# A helical minibinder against an Actinomycetes calcium-binding protein

The starting design was a 63-residue minibinder with three helices, lying across a series of short strands and their adjoining loops in a calcium-binding protein from Actinomycetes. All structures and binding effects described here were computed, not measured.

Target sequence, possibly one domain of the protein: MATASVTITFTVPVVAATCTTSPAVLQAQGFNVITGNDRSNILAGTAGRDAIFGLGGSDVIDGRGGDDLLCGGDGSDVLQGAAGNDDLFGENGSDALDGGTGTNSNNGGPGTDACLRPATGPGATQCNP

Starting binder sequence: SSSSRENRDEAVKKGALAVMKAVDAGKSDEEAMRLFKEIMDSYDVDADEYIEQVKELIKRRRS

Co-folded model of the target and the binder:
């Protein structure tokens, strides 16, 4: 006997995930949330959608696969989105951002920031090496 | 002085980047970890705090 189900969908405004989006909202949007501390951290995501927050310290963040949100925080961070369509935010400090393969958005934030993939254009904001 | 923090920060970044490059080049987990420890040692920084993080980096980057 086949079971039928009805999905009721409401049209609601979609708020883009950013570095100020709360962990609870990110989890509801399907992100696996990974949070560092105020020391230098080495943080690696999963193959799924990850939201990774370095916080303080000089961090190295590898998003891996999936469409990730990477937030360096304070300090001089290295962010690699790898595969997928990633949103990279260096935030404060002198950061190195590489979106990797896919269609990526790099925002270096305040400081002297180097961006790759993309290095320039509409997907590369505040990338001032 | 903040020079020891800056030295540790640089060691961690250099070490982690080298690990990622080694994994991408097909090096073994053991070789990548050894490279990390060598880089940390070259900066006179204790690698122990980062061993589990490096293991996770290798595991996730390889899969």
């Amino acid at each position: 006997m086949a079971t039928a189900s009805v999905t009721i969908t409401f049209t609601v405004p979609v708020v883009a995930a950013t570095c100020t989006t709360s962990p609870a909202v990110l989890q509801a949007q399907g992100f696996n949330v990974i949070t560092g501390n105020d020391r230098s951290n080495i943080l690696a995501g999963t193959a799924g959608r990850d939201a990774i927050f370095g916080l303080g310290g000089s961090d190295v963040i590898d998003g891996r696969g999936g469409d990730d949100l990477l937030c360096g925080g304070d300090g001089s961070d290295v962010l690699q989105g790898a595969a997928g369509n990633d949103d990279l935010f260096g935030e404060n400090g002198s950061d190195a951002l590489d979106g990797g393969t896919g269609t990526n958005s790099n925002n270096g934030g305040p400081g002297t920031d180097a961006c790759l993939r993309p290095a320039t254009g509409p997907g590369a904001t505040q990338c001032n090496p | 002085s903040s020079s020891s923090r800056e030295n540790r920060d640089e060691a961690v970044k250099k070490g982690a980047l080298a690990v990622m490059k080694a994994v991408d080049a097909g090096k073994s987990d053991e070789e990548a970890m050894r490279l990390f420890k060598e880089i940390m040692d070259s900066y006179d920084v204790d690698a122990d705090e980062y061993i589990e993080q490096v293991k996770e980096l290798i595991k996730r980057r390889r899969s």

The interface centred on target Ile42, which was surrounded by binder Val12 and Ala16 from helix 1, Phe36 from helix 2, and Tyr50 and Leu57 from helix 3. On one flank, binder Asp9 and Tyr50 hydrogen-bonded to target Ser40, while binder Glu49 formed a salt bridge with target Arg39. On the other, binder Arg60 lay against target Ala44, Gly45 and Arg64, and binder Arg61 paired with target Asp62.

## The end of helix 3

Swapping in R60L gave a weaker predicted binder. Binder Arg60 had both packed against target Ala44 and Gly45 and hydrogen-bonded to their backbone. A leucine side chain can pack but cannot donate hydrogen bonds, which may have mattered, although the candidate had no reliable pose in which to check.

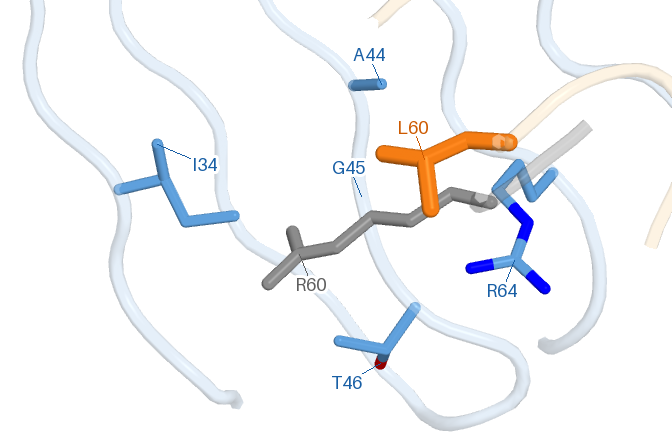
R60L near target Ala44, Gly45 and Arg64, with the old side chain in gray, the new one in orange and target residues in blue. In every panel, a dashed line is a polar contact in that particular model; the description keeps to bonds found in a majority of the models.

Taken alone, R60N was predicted to bind less tightly than the running best, still the starting design. Asparagine can donate hydrogen bonds, but it lacks arginine's length and charge. Its placement was uncertain, yet the result suggested that polarity alone was not enough here.

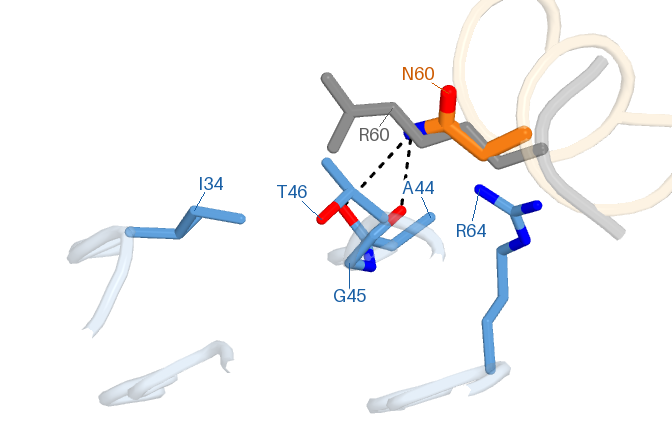
R60N beside target Ile34, Ala44, Gly45, Thr46 and Arg64.

The candidate combining Y50F and R60E bound worse in the calculations. Phenylalanine removed the hydroxyl with which binder Tyr50 had reached the backbone of target Ser40, and glutamate reversed the charge at binder position 60. Either could have been costly, and no dependable complex emerged to help separate them.

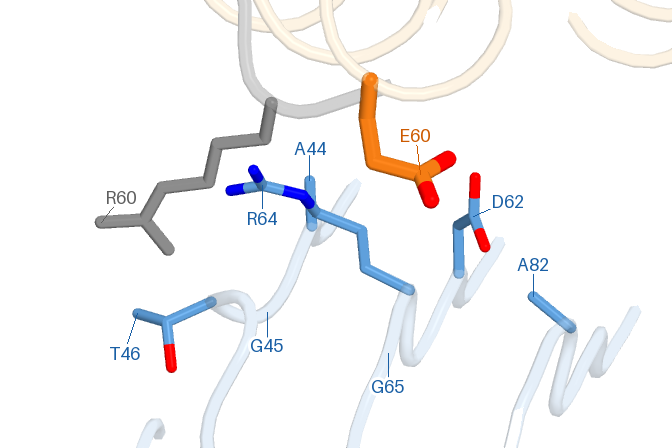
R60E with target Ala44, Gly45, Asp62 and Arg64.

## Around target Ile42 and Ser40

With V12W and L17Y in helix 1, binding was expected to be far poorer. Binder Val12 had nestled against target Ser40 and Ile42, whereas binder Leu17 only grazed target Val78 and Gln80. Tryptophan probably overfilled the valine's space, but the binding geometry was unresolved and the tyrosine may have contributed.

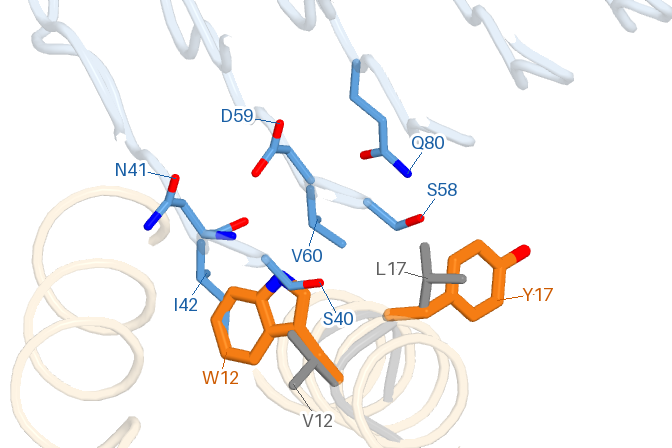
V12W and L17Y laid onto the earlier design's pose, with target Ser40, Ile42, Val60 and Gln80.

Introducing R5H and D9Q left the binder weaker by prediction. Binder Arg5, early in helix 1, had scarcely reached target Asp38, but binder Asp9 had hydrogen-bonded to target Ser40 and rested on Ser58. A short carboxylate suits a serine hydroxyl, and the longer, neutral glutamine may have disturbed that match. With paired mutations and no trustworthy pose, this remained a guess.

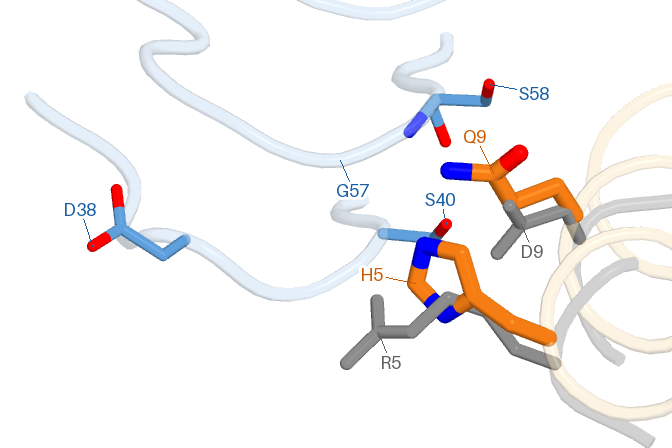
R5H and D9Q near target Asp38, Ser40, Gly57 and Ser58.

On its own, F36Y was predicted to bind less tightly than the running best. Binder Phe36 supplied helix 2's contact with target Ile42. The candidate could not be placed with confidence, but an added hydroxyl in such nonpolar surroundings might have had to shed water without finding a partner.

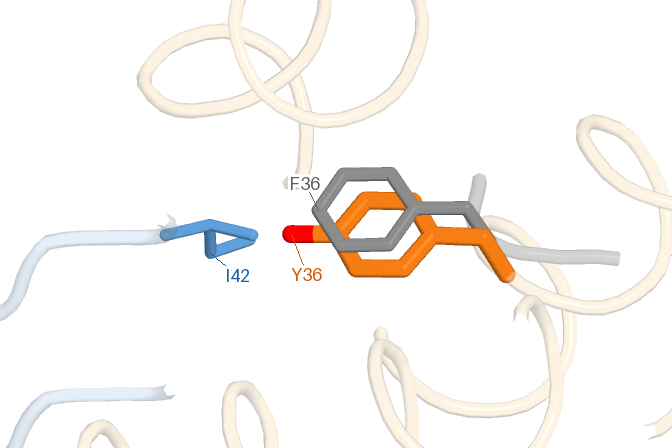
F36Y next to target Ile42.

The V12S candidate also bound worse, as modelled, and its orientation was uncertain. Serine offers little of the hydrocarbon surface that binder Val12 had laid against target Ser40 and Ile42. Together with the tryptophan candidate, this was consistent with a position needing a compact hydrophobic side chain.

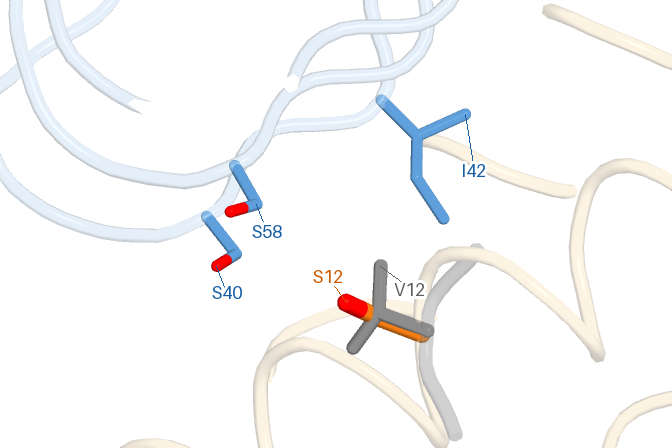
V12S with target Ser40, Ile42 and Ser58.

When Y50N was made in helix 3, predicted binding was far better, and this candidate became the running best. Binder Asn50 kept the hydrogen bond to the backbone of target Ser40 while giving up the tyrosine's packing on target Ile42. New packing appeared elsewhere: binder Met20 on target Val60, binder Glu49 on target Arg39, and binder Gln53 on target Asn41. The smaller side chain may have let the helices settle more snugly while preserving the polar link.

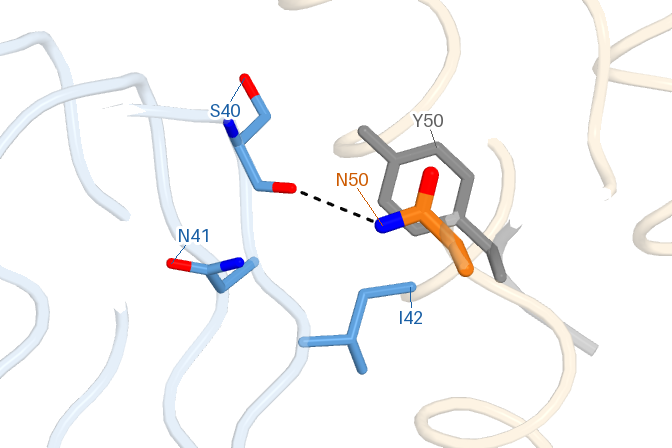
Y50N beside target Ser40, Asn41 and Ile42.

## Across the target's strands

Adding Q53W to the Y50N design produced a much weaker predicted binder. Binder Gln53, in helix 3, had packed along target Asn41 and Ile42 and hydrogen-bonded to the latter's backbone. A slim amide is well suited to exposed strand backbone. A rigid indole probably could not imitate it, though no credible pose was available to show this.

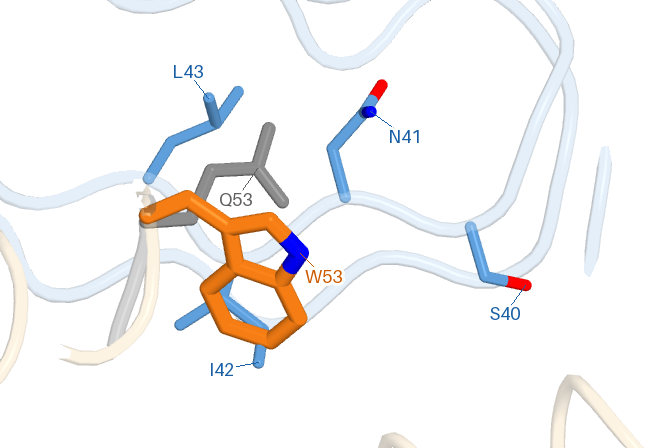
Q53W laid onto the earlier design's pose, with target Ser40, Asn41, Ile42 and Leu43.

Taken together, K13Y and A16I were predicted to bind far less tightly than the running best. In helix 1, binder Lys13 had stretched over target Ser58 and Val60, and binder Ala16 had sat against target Ile42 and Val60. A branched residue in the alanine's place could have propped the helix away, but the arrangement was uncertain and neither mutation was tested alone.

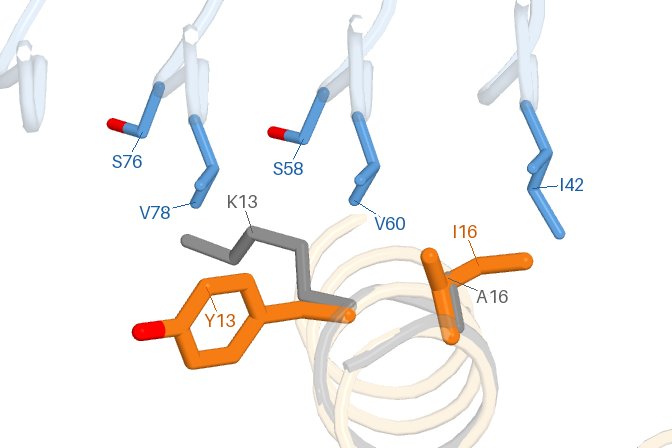
K13Y and A16I superimposed on the earlier design's pose, near target Ile42, Ser58 and Val60.

The candidate carrying E49P and R61E bound far worse in the prediction, with no well-defined pose. The binder's helix 3 had been tied down by salt bridges, Glu49 to target Arg39 and Arg61 to target Asp62. Proline removed the first charge and might have distorted the helix, while glutamate reversed the second and could have repelled the target's aspartate.

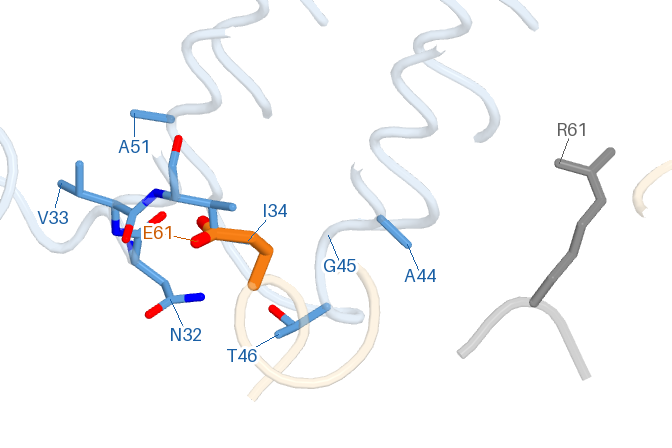
R61E laid onto the earlier design's pose, with target residues including Ile34, Ala44, Gly45 and Thr46.

With A16L and R61A, binding was again expected to be far poorer. Leucine added bulk where binder Ala16 had met target Ile42 and Val60, and alanine could not replace binder Arg61's salt bridge to target Asp62. No reliable complex was obtained. Both positions had now figured in repeated losses, but always alongside another mutation.

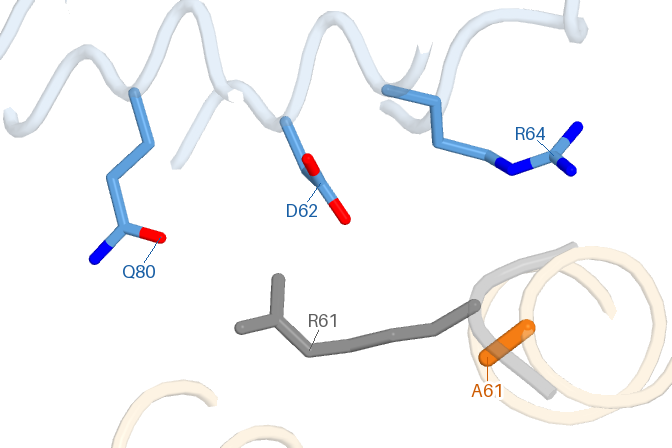
R61A superimposed on the earlier design's pose, with target Asp62, Arg64 and Gln80.

## Along helix 1

Swapping in L17F made the binder much weaker in the calculations. Binder Leu17 had only brushed target Val78 and Gln80, and the new ring could not be positioned with any certainty. The contacts did not explain so large a loss.

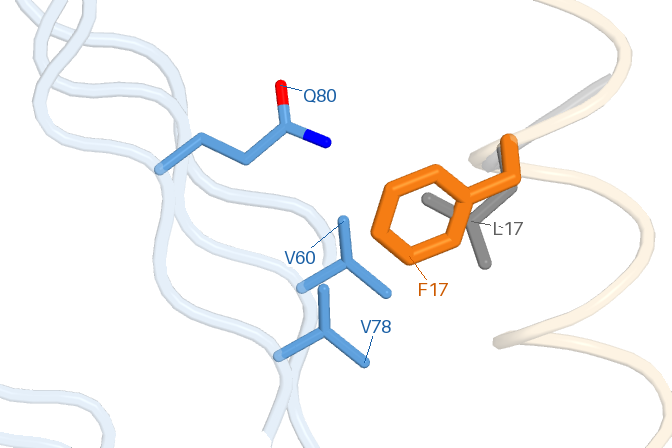
L17F laid onto the earlier design's pose, near target Val60, Val78 and Gln80.

As a pair, R8F and K13Q were predicted to give tighter binding, and both were carried forward with Y50N as the new running best. Binder Arg8 had held its positive charge close to target Arg39, whereas Phe8 packed against target Arg39 and Ser40. Binder Gln13 retained the lysine's packing on target Ser58 and Val60 and added hydrogen bonds to the backbone of target Asp59 and Ser76.

Relief of repulsion and the new hydrogen bonds were both plausible benefits, so neither mutation could take sole credit. The gain came even though binder Arg5 now brought its own charge near target Arg39, and binder Glu49 lost its packing there while keeping the salt bridge.

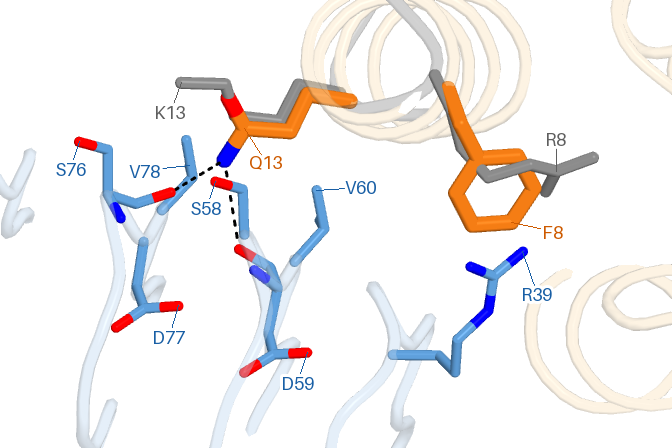
R8F and K13Q with target Arg39, Ser58, Asp59, Val60 and Ser76.

## The rim near target Ala44 and Val78

On this background, R60N bound far worse by prediction. Binder Asn60 still packed on target Ala44 and Arg64, and its backbone still hydrogen-bonded to the latter. It lost packing on target Gly45 and traded a hydrogen bond to the backbone of Ala44 for one to that of Gly45. Binder Leu17, Met20 and Leu57 even gained packing on target Val78, Gln80 and Asp62, respectively. These contacts did not account for the size of the loss, although every replacement at this position was consistent with a need for arginine's reach or charge.

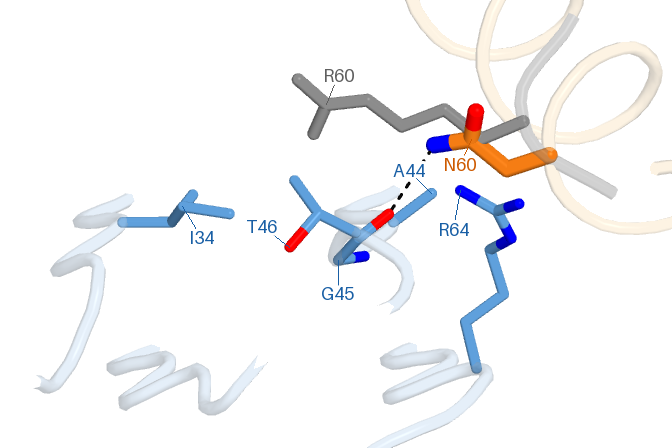
R60N among target Ile34, Ala44, Gly45, Thr46 and Arg64.

When L17F was made in this running best, the expected binding was poorer. Binder Phe17 packed on target Val78, which the leucine had hardly reached, but binder Met20 lost its contact with target Asp62. The ring may have gained its contact at a neighbour's expense, although that exchange was seen only on this background.

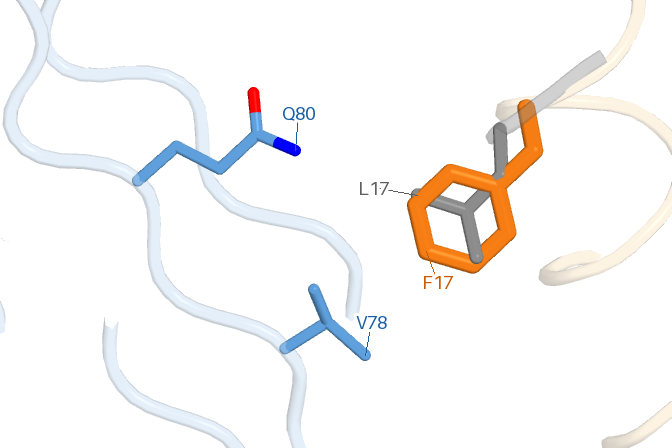
L17F beside target Val78 and Gln80.

Swapping in E56Q left predicted binding about level with the running best, and the mutation was not kept. Position 56 in the binder's helix 3 made only glancing contact with target Ala44, as either glutamate or glutamine. Its charge apparently mattered little to the interface.

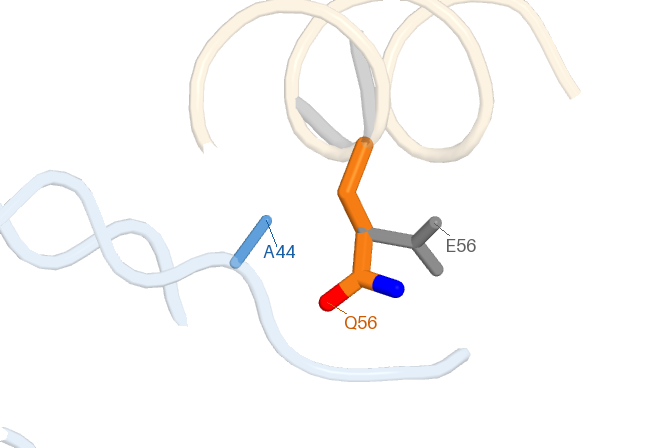
E56Q near target Ala44.

## The interface as a whole

The best design overall carried R8F, K13Q and Y50N. It had a confidently modelled interface and was predicted to bind far better than the starting design.

Final binder sequence: SSSSRENFDEAVQKGALAVMKAVDAGKSDEEAMRLFKEIMDSYDVDADENIEQVKELIKRRRS

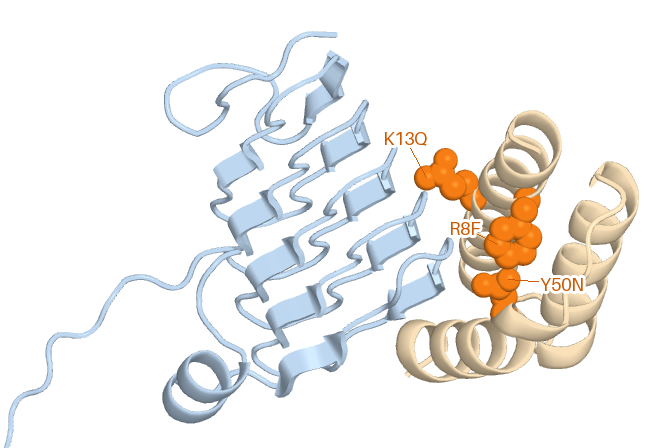
The whole final complex, with the target in pale blue, the binder in pale orange and the side chains changed by R8F, K13Q and Y50N as orange spheres.

The predictions favored a close hydrophobic fit around target Ile42, built from binder Val12, Ala16, Phe36 and Leu57. Around it they favored amide side chains that reached the target's backbone: binder Gln13 to Asp59 and Ser76, binder Asn50 to Ser40, and binder Gln53 to Ile42. On one flank, the preferred design met target Arg39 with an aromatic ring at binder position 8 and a carboxylate at 49, while binder Asp9 held target Ser40. On the other, it kept an arginine at binder position 60 along target Ala44 and Gly45, and another at 61 opposite target Asp62.

The clearest things the predictions advised against in the binder were replacing Arg60, putting a hydroxyl at core position 12 or 36, and placing an aromatic ring at 17 or 53. They also preferred asparagine to the bulkier tyrosine at 50. Enlarging Val12 or Ala16, replacing Asp9 and breaking the salt bridges all looked unfavorable too, though that evidence came only from paired mutations.